Binder mutations against an extensin-like C-terminal domain from Klebsiella

The target is an extensin-like C-terminal domain-containing protein from Klebsiella.

Target sequence: MADSEGSCPLRNVVRVANFGSVQLSSSFLASCPLALSSALYIEQQAKPLTRQLMASDLRQIDHLGSFACRNIYHRQQARRSEHATADALDVSGFRLADGRRVSVLQGWRSETSRPWLAALLSSSCHYFGNALGPEYNAAHANHFHFGMRGQGFCF

Starting binder sequence: RKKRRFIREAKKFVRQRAKEFAPNMTERQRKYFEKMLESLDEAEKQAEDDDSDDAFTLDVAGIEFIIFN

Co-folded model of the target and the binder:
């Protein structure tokens, strides 16, 4: 943690261990807005939608992380600057209580899971500044990006 | 103190989001916002009584956050 913060100091962040009954593939660092918006989104949208569309409870979110500070790539995309301040989380997949595992990469191509994943992405618009998925570009083929910057852009 | 600052920012954030959702807020959504604010009020009291240098574990509506000193 300290080494990853050396060139991108973080202020007013927390480590998120879980979202109650919804587990995480690992803990992650989050700004206050990211932590609270994620909590609201999961309770108010992700959990009910999973029960409605997949007939199971959401058990775990698999993610690629939030905080990343990379000088070599800092100029490439604005979304990388969100990760440098712990203001974005990249979600790669989900695990359901009934044992199913659905990745964004494979699930977005599945007729049975695509409607659920699309609903998860579209419902996030009111909780985050930007929410980007596989239809935005090829770099998002394997994850959803939930970032706090912006005015609620969803793709 | 980092823990008090985070809790104050969190309360402000939750209140602002509740105002933004209020025109179309369901009863379930309203109760969850209230639960979050109750948890944050309790955490604020605990933070005032806690003089330790240890990391502070914050519970918000059943969600576990860890605040670094």
């Amino acid at each position: 943690m300290a080494d990853s913060e050396g060139s991108c100091p973080l202020r007013n962040v927390v480590r998120v261990a879980n979202f109650g009954s919804v587990q995480l593939s690992s803990s992650f660092l989050a700004s206050c807005p990211l932590a609270l918006s994620s909590a609201l989104y999961i309770e108010q949208q992700a959990k009910p939608l999973t029960r409605q569309l997949m007939a199971s409870d959401l058990r775990q979110i698999d993610h690629l992380g939030s905080f990343a500070c990379r000088n070599i790539y800092h100029r490439q995309q604005a979304r990388r600057s969100e990760h440098a301040t712990a203001d974005a989380l990249d979600v790669s997949g989900f695990r359901l209580a009934d044992g199913r595992r659905v990745s964004v990469l494979q699930g977005w191509r599945s007729e049975t899971s695509r409607p659920w994943l699309a609903a998860l992405l579209s419902s996030s618009c009111h909780y985050f500044g930007n929410a980007l998925g596989p239809e935005y570009n090829a770099a998002h083929a394997n994850h959803f990006h939930f970032g706090m910057r912006g005015q609620g852009f969803c793709f | 103190r980092k823990k008090r600052r985070f809790i104050r920012e969190a309360k402000k954030f939750v209140r602002q989001r509740a105002k933004e959702f209020a025109p179309n807020m369901t009863e379930r959504q309203r109760k969850y916002f209230e639960k979050m604010l109750e948890s944050l009020d309790e955490a604020e009291k605990q933070a005032e009584d806690d003089d330790s240098d240890d990391a502070f574990t914050l519970d918000v509506a059943g969600i576990e956050f860890i605040i670094f000193n």

The structures and the affinity outcomes described here all came from computer models, and none was measured in an experiment.

1. The starting binder was the first current lead. Candidate 1 carried two mutations, Phe13 to Val in the binder's first helix and Phe33 to Leu in its second. Phe13 had packed against the target's Pro33 and Leu36, and Phe33 against the target's Leu40. Together the changes were expected to reduce affinity, so the lead stayed as it was. Val13 kept Leu36 but lost Pro33, while Leu33 still reached Leu40. The smaller Val side chain probably covered less of the target's hydrophobic surface, though the pair was not separated.

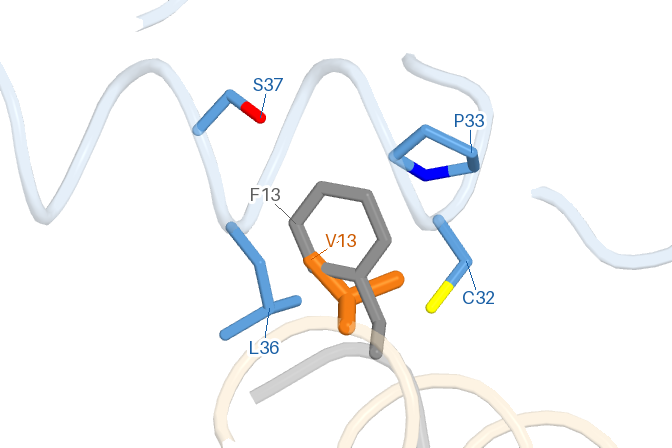
Phe13 to Val, with the old side chain in gray, the new one in orange and the target's Cys32, Pro33, Leu36 and Ser37 in blue. Here and below, any dashes link polar atoms that lie close in one sampled model; only those that persist from model to model count as bonds in the text.

2. Candidate 2 had one mutation, Glu64 to Thr, in the binder's second strand. Glu64 had paired backbone to backbone with the target's Ala17 and packed on the same residue. The change was expected to enhance affinity, and candidate 2 became the current lead. Thr64 kept both contacts with Ala17 and added hydrogen bonds to the target's Asn18, one from its backbone and one from its side chain. A small, uncharged side chain with a hydroxyl group seems to suit this polar neighbor better than an acid.

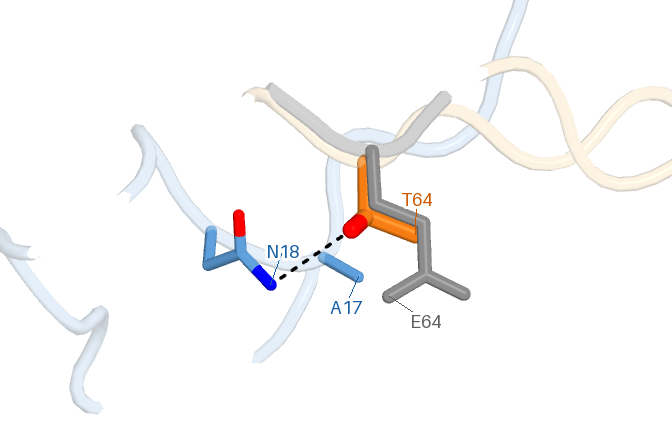
Glu64 to Thr, shown with the target's Ala17 and Asn18.

3. Candidate 3 combined Phe6 to Ser, in the first helix, with Lys45 to Ala, in the second. Phe6 had packed on the target's Asn12, Val14 and Cys32, and its backbone had bonded to Asn12; Lys45 had no lasting contact with the target. This pair was expected to reduce affinity greatly, and the lead was kept. Ser6 made a hydrogen bond to Asn12 but lost all the packing, and the binder's Glu9 and Ile67 lost packing as well. A small polar side chain probably could not replace the large aromatic ring. Ala45 touched nothing either, but this candidate alone could not rule out a part for it.

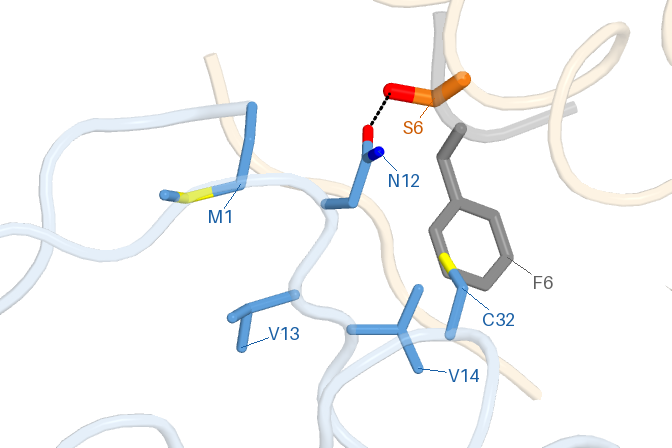
Phe6 to Ser, shown with the target's Met1, Asn12, Val13, Val14 and Cys32.

4. In candidate 4 the mutations were Glu9 to Lys, in the first helix, and Ile66 to Tyr, in the second strand. Glu9 had hydrogen-bonded to the target's Asn12 and packed on Cys32, while Ile66 had paired through its backbone with the target's Arg15. A large loss of affinity was expected, and the lead did not change. Lys9 kept only a slight contact with Asn12, and the neighboring Phe6 lost its own contacts there. Tyr66 held the backbone pairing and added packing on Arg15. The damage therefore appeared mainly around position 9, where the charge had been reversed, but the two mutations were never tried apart.

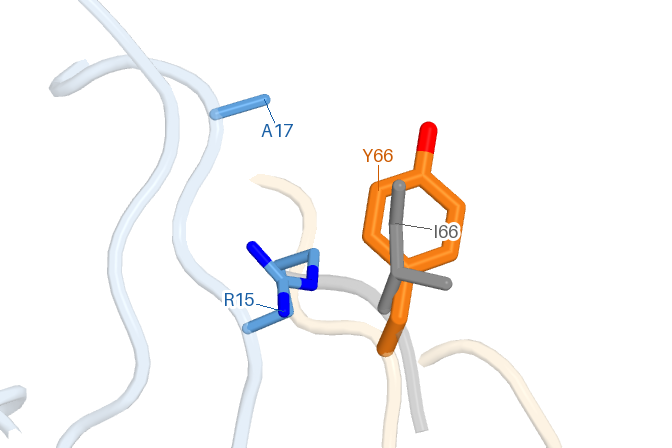
Ile66 to Tyr, shown with the target's Arg15 and Ala17.

5. Candidate 5 paired Phe6 to Ser with Ala10 to Ser, both in the first helix. Phe6 was still the residue packed on the target's Asn12, Val14 and Cys32, and Ala10 made only light contact with Cys32 and Leu36. Affinity was again expected to fall greatly, so the candidate was set aside. Ser6 was left with faint contacts to Asn12 and Cys32, and Ser10 touched the same residues as Ala10 had. A new backbone pairing between the binder's Gly62 and the target's Gly20 did not make up the difference. The likely reason is the lost hydrophobic bulk at position 6.

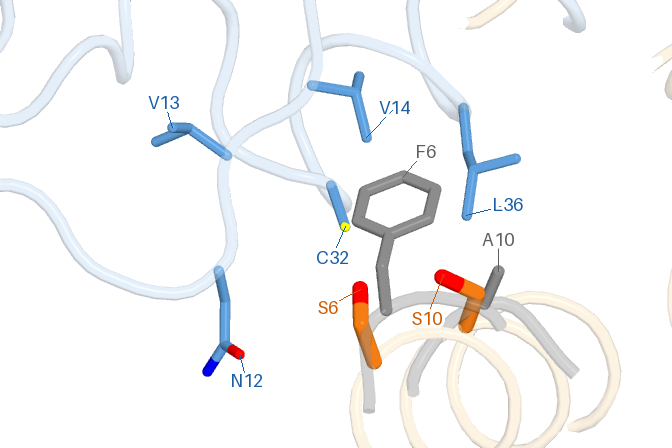
Phe6 to Ser and Ala10 to Ser, shown with the target's Asn12, Val13, Val14, Cys32 and Leu36.

6. Candidate 6 changed Phe65 to Leu, in the second strand, and Phe68 to Met, in the loop after it. Phe65 had packed on the target's Val14, Val16, Ala35 and Leu36, and Phe68 on the target's Arg15. Affinity was expected to stay about the same, and the lead was retained. Leu65 kept the two valines but lost Ala35 and Leu36, and Met68 touched Arg15 only lightly. Two binder residues nearby, Val14 and Ile67, also lost packing. On contacts alone a loss might have been expected, so they do not explain the even result.

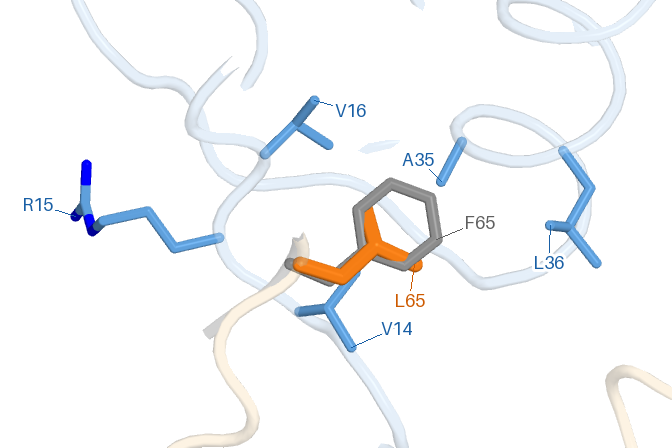
Phe65 to Leu, shown with the target's Val14, Arg15, Val16, Ala35 and Leu36.

7. The two mutations in candidate 7 were Ala10 to Lys and Arg17 to Ile, both in the first helix. Ala10 had touched the target's Cys32 and Leu36 lightly. Arg17 had packed on the target's Leu40 and hydrogen-bonded to the backbone of His126. The combination was expected to reduce affinity greatly, and the lead carried on. The model could not settle on a reliable placement for this binder, so there were no new contacts to interpret. Ile cannot make the side-chain hydrogen bond that Arg17 made, which may have contributed, as may the added charge at position 10.

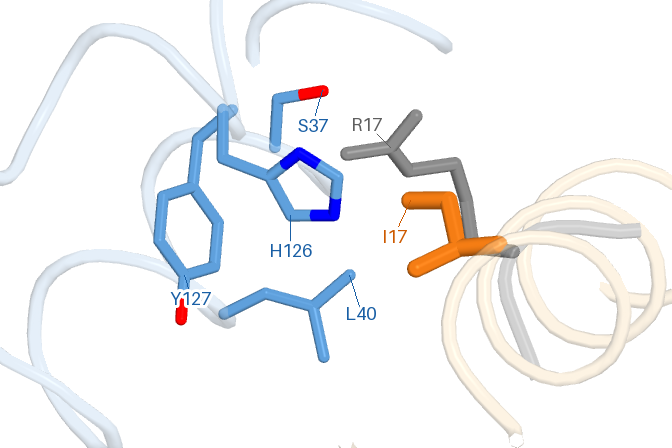
Arg17 to Ile, with the variant laid onto the earlier design's pose and the target's Ser37, Leu40, His126 and Tyr127 drawn.

8. Candidate 8 joined Phe13 to Met, in the first helix, with Tyr32 to Arg, in the second. Phe13 had packed on the target's Pro33 and Leu36, and Tyr32 on the target's Leu40 and Glu43. The outcome was a large expected reduction in affinity, and the lead stood. Met13 kept its contacts and added Cys32. Arg32 formed a salt bridge with Glu43 but gave up Leu40, and the binder's Arg28 lost its own salt bridge with Glu43. One likely reason is that the new charge replaced an existing interaction instead of adding to it, at the cost of an aromatic contact.

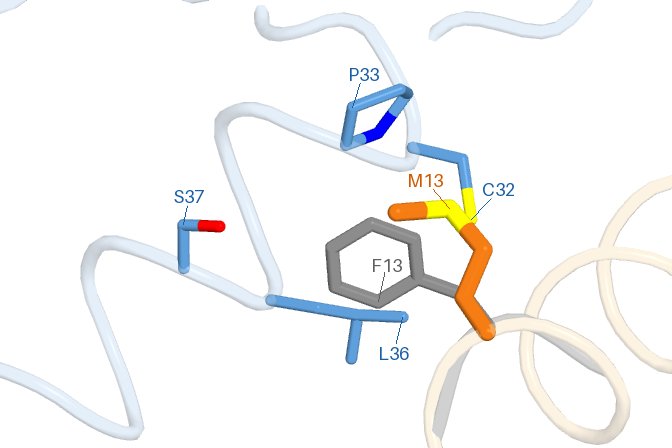
Phe13 to Met, shown with the target's Cys32, Pro33, Leu36 and Ser37.

9. Candidate 9 placed two tryptophans in the second helix, Arg28 to Trp and Phe33 to Trp. Arg28 had made a salt bridge with the target's Glu43, and Phe33 had packed on the target's Leu40. Affinity was expected to drop greatly, and the mutations were not carried forward. Trp28 packed on Glu43 but could not form a salt bridge, while Trp33 still covered Leu40. Some packing was gained elsewhere, but the binder's Arg17 lost Leu40 and its Phe65 lost Leu36. Losing the positive charge opposite Glu43 probably hurt, although the share due to each Trp is unknown.

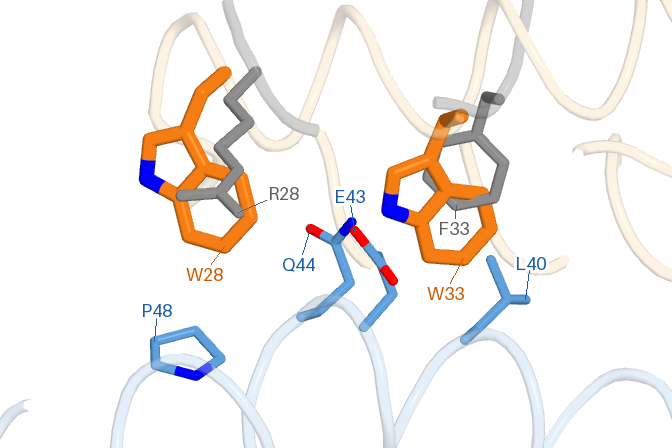
Arg28 to Trp and Phe33 to Trp, shown with the target's Leu40, Glu43, Gln44 and Pro48.

10. Candidate 10 changed Met36 to Gln, in the second helix, and Ile66 to Ala, in the second strand. Met36 had packed on the target's Leu40, and Ile66 had paired through its backbone with the target's Arg15. The pair was expected to lower affinity greatly, leaving the lead in place. Gln36 lost Leu40 and only grazed Leu36 and Ala39, whereas Ala66 kept the backbone pairing. The polar Gln was probably a poor match for this hydrophobic patch, but the smaller side chain at 66 may also have mattered.

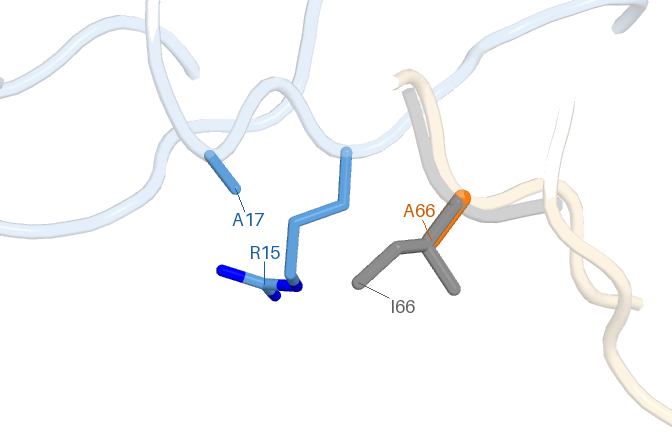
Ile66 to Ala, shown with the target's Arg15 and Ala17.

11. In candidate 11, Phe6 became Met in the first helix and Thr64 became Val in the second strand. Phe6 had packed on the target's Asn12, Val14 and Cys32; Thr64 had paired with Ala17 and bonded to Asn18 through both backbone and side chain. A large reduction in affinity was expected, and the lead remained. Met6 lost Val14. Val64 kept its backbone bonds and packed on Asn18, but without a hydroxyl group it could not keep the side-chain hydrogen bond. Either loss could have contributed.

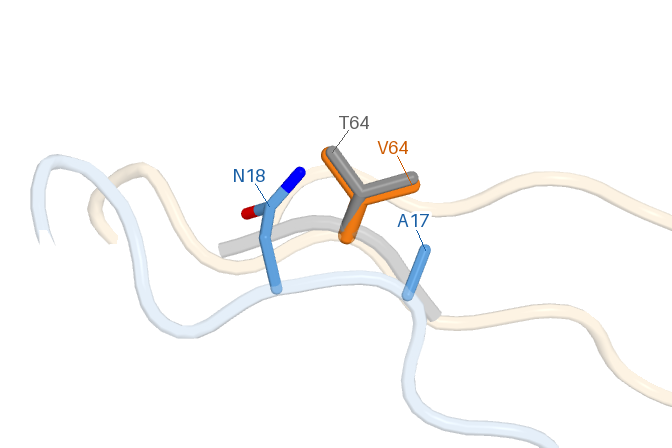
Thr64 to Val, shown with the target's Ala17 and Asn18.

12. Candidate 12 combined Arg5 to Tyr, in the first helix, with Ile63 to Met, in the second strand. Arg5 had packed on the target's Asn12, and Ile63 on the target's Phe19 and Ala39. Together they were expected to enhance affinity, and this candidate became the current lead. Tyr5 and Met63 kept the same packing partners, and Thr64 gained a backbone pairing with the target's Asn18. Yet Phe6 and Glu9 both lost hydrogen bonds to Asn12. The contacts thus offer only a partial explanation, and neither mutation can be credited alone.

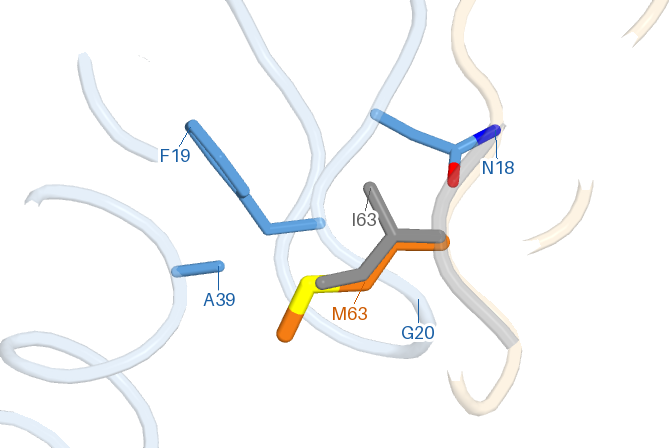
Ile63 to Met, shown with the target's Asn18, Phe19, Gly20 and Ala39.

13. Candidate 13 had a single mutation, Phe6 to Ser, in the first helix. In the new lead, Phe6 still packed on the target's Asn12, Val14 and Cys32. Its replacement was expected to reduce affinity greatly, so the lead was unchanged. Ser6 barely met Asn12 and Cys32, and the binder's Tyr5 and Ile67 lost their packing too. With no second mutation to share the blame, the loss can be assigned to position 6, most likely because Ser is too small and polar to fill the role of the aromatic ring.

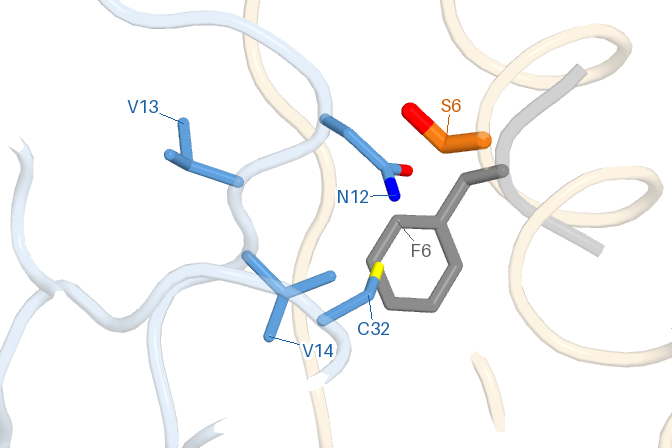
Phe6 to Ser, shown with the target's Asn12, Val13, Val14 and Cys32.

14. Candidate 14 carried Glu9 to Ile, in the first helix, and Phe33 to Arg, in the second. In this lead Glu9 made only light contact with the target's Asn12 and Cys32, while Phe33 packed on the target's Leu40. The mutations were expected to reduce affinity, and the lead was kept. Ile9 packed more fully on Asn12 and Cys32, but Arg33 had no lasting contact with the target. The loss of a hydrophobic partner for Leu40 is the more likely cause.

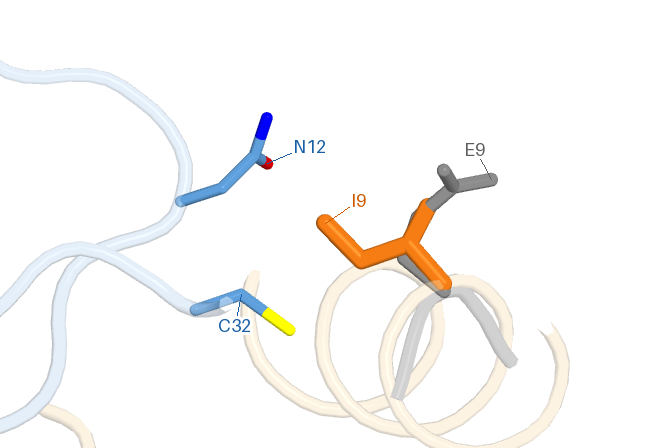
Glu9 to Ile, shown with the target's Asn12 and Cys32.

15. Candidate 15 changed Phe6 to Leu and Glu9 to Arg, both in the first helix. Phe6 had packed on the target's Asn12, Val14 and Cys32, and Glu9 had lightly touched Asn12 and Cys32. Affinity was expected to be reduced, and the lead held. Leu6 kept only Asn12, and Arg9 kept only a faint contact there. Leu is hydrophobic but smaller than Phe, which may explain the lost reach, though the charge reversal at position 9 could also have contributed.

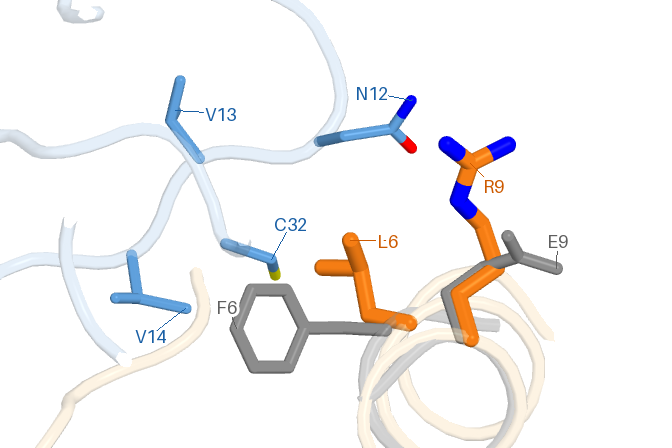
Phe6 to Leu and Glu9 to Arg, shown with the target's Asn12, Val13, Val14 and Cys32.

16. In candidate 16 the mutations were Glu9 to Tyr, in the first helix, and Thr64 to Trp, in the second strand. Glu9 had made light contact with the target's Asn12 and Cys32; Thr64 had packed on Ala17 and held Asn18 with backbone and side-chain bonds. This pair was expected to reduce affinity greatly and was not adopted. Tyr9 packed on the target's Cys32 and Pro33. Trp64 kept some backbone bonds but lost the packing on Ala17 and the side-chain bond to Asn18. The bulky ring probably suited position 64 poorly.

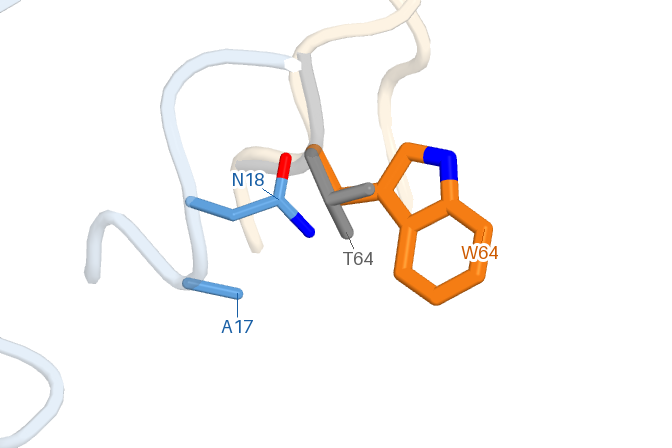
Thr64 to Trp, shown with the target's Ala17 and Asn18.

17. Candidate 17 had one mutation, Arg17 to Asn, in the first helix. Arg17 had packed on the target's Leu40 and hydrogen-bonded to the backbone of His126. The change was expected to reduce affinity, and the lead was left alone. Asn17 still packed on Leu40 but lost the bond to His126, probably because its side chain is much shorter. The binder's Val14 also lost its packing on Leu36.

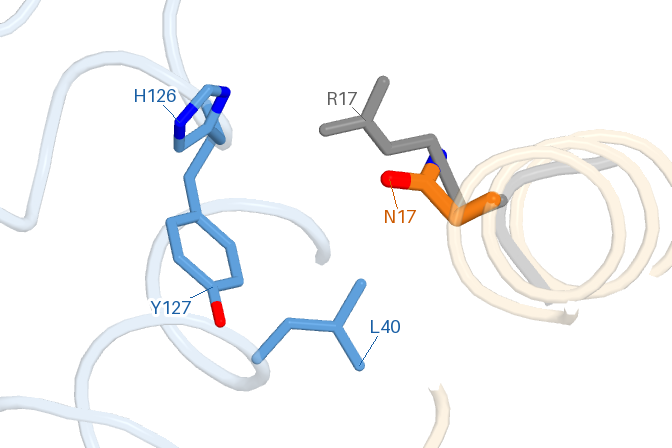
Arg17 to Asn, shown with the target's Leu40, His126 and Tyr127.

18. Candidate 18 combined Gln29 to Asp, in the second helix, with Met63 to Ser, in the second strand. Gln29 had packed on the target's Gln44, and Met63 on the target's Phe19 and Ala39. The pair was expected to enhance affinity, and it became the current lead. Asp29 kept its packing and gained a backbone hydrogen bond to Gln44. Ser63 kept Phe19 but lost Ala39, while the adjacent Gly62 gained a backbone pairing with the target's Gly20. These added bonds may outweigh the lost packing, but the two mutations were not separated.

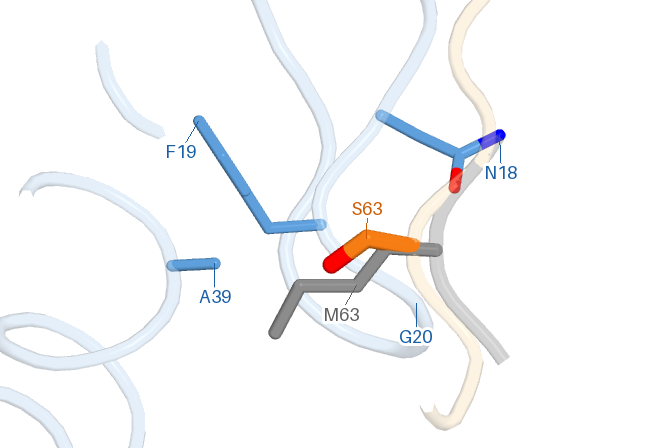
Met63 to Ser, shown with the target's Asn18, Phe19, Gly20 and Ala39.

19. Candidate 19 changed Tyr5 to Asp, in the first helix, and Ile66 to Thr, in the second strand. Tyr5 had packed on the target's Asn12, and Ile66 had paired through its backbone with the target's Arg15. Affinity was expected to be essentially unchanged, so the lead was not replaced. Asp5 exchanged packing for a backbone hydrogen bond to Asn12, and Phe6 and Glu9 regained bonds to the same residue. Thr66 kept the pairing with Arg15. Gains and losses around Asn12 may have balanced out.

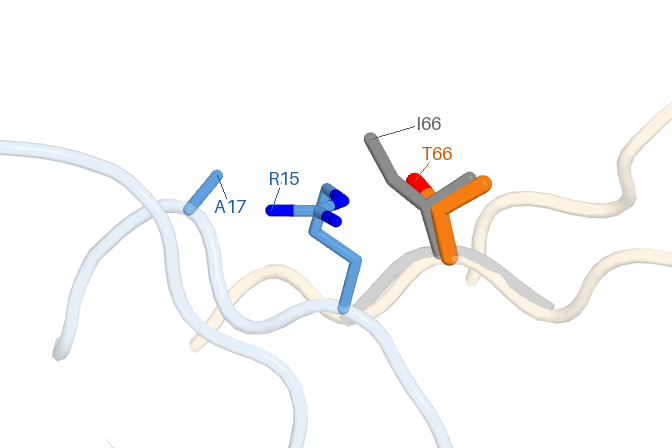
Ile66 to Thr, shown with the target's Arg15 and Ala17.

The best design overall was therefore candidate 18. It differs from the starting binder by Arg5 to Tyr, Gln29 to Asp, Ile63 to Ser (by way of Met) and Glu64 to Thr. Its affinity is predicted to be far better than that of the starting binder, and the model is confident in its interface.

Final binder sequence: RKKRYFIREAKKFVRQRAKEFAPNMTERDRKYFEKMLESLDEAEKQAEDDDSDDAFTLDVAGSTFIIFN

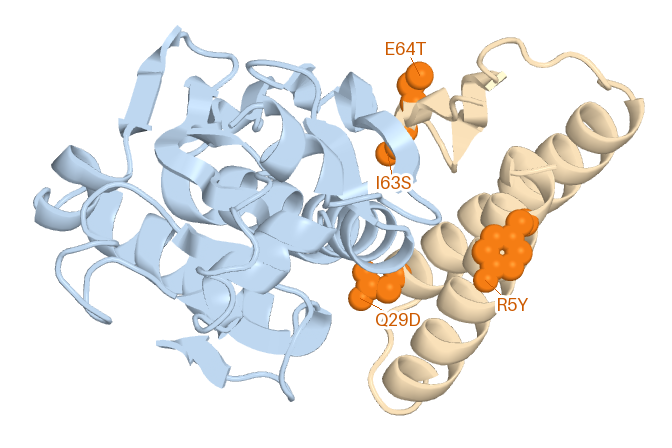
The whole final complex, with the target in pale blue, the binder in pale orange and the side chains that differ from the start as orange spheres.

What the predictions favor is a hydrophobic face on the binder's two helices, a few well-placed polar contacts at its edges, and a strand paired with the target's own strand. Position 6 has the clearest evidence. It favors Phe, packed on the target's Asn12, Val14 and Cys32; Ser was much worse even alone, and Met and Leu appeared only in losing pairs. Phe13, Tyr32, Phe33 and Met36 cover the target's helices, especially Leu36 and Leu40. Their replacements also lost, but always alongside another mutation, so keeping large hydrophobic or aromatic side chains there is sensible but less certain advice.

Among the charged positions, Arg17 is supported by a single mutation: a long side chain that reaches the backbone of the target's His126 is preferred to Asn. Arg28 faces the target's Glu43, where a positive charge makes sense, though its replacement was tested only in a pair. No replacement for Glu9 appeared in a winning candidate, but none was tested alone.

On the strand, position 64 favors Thr, which is small and can hydrogen-bond to the target's Asn18. Glu was worse in a direct comparison, and Val and Trp appeared in losing pairs. Position 66 held its backbone pairing with Arg15 whichever side chain was present, yet Tyr and Ala came in losing pairs and Thr in a neutral one, so that pairing alone does not secure a good outcome. Ser63, Asp29 and Tyr5 belong to favorable combinations, and their separate contributions remain unknown.

The main things to avoid are small polar side chains in place of Phe6, a shortened side chain at position 17, and bulk at position 64. Added contacts are also an unreliable guide by themselves, since several candidates gained some and were still predicted to bind less well.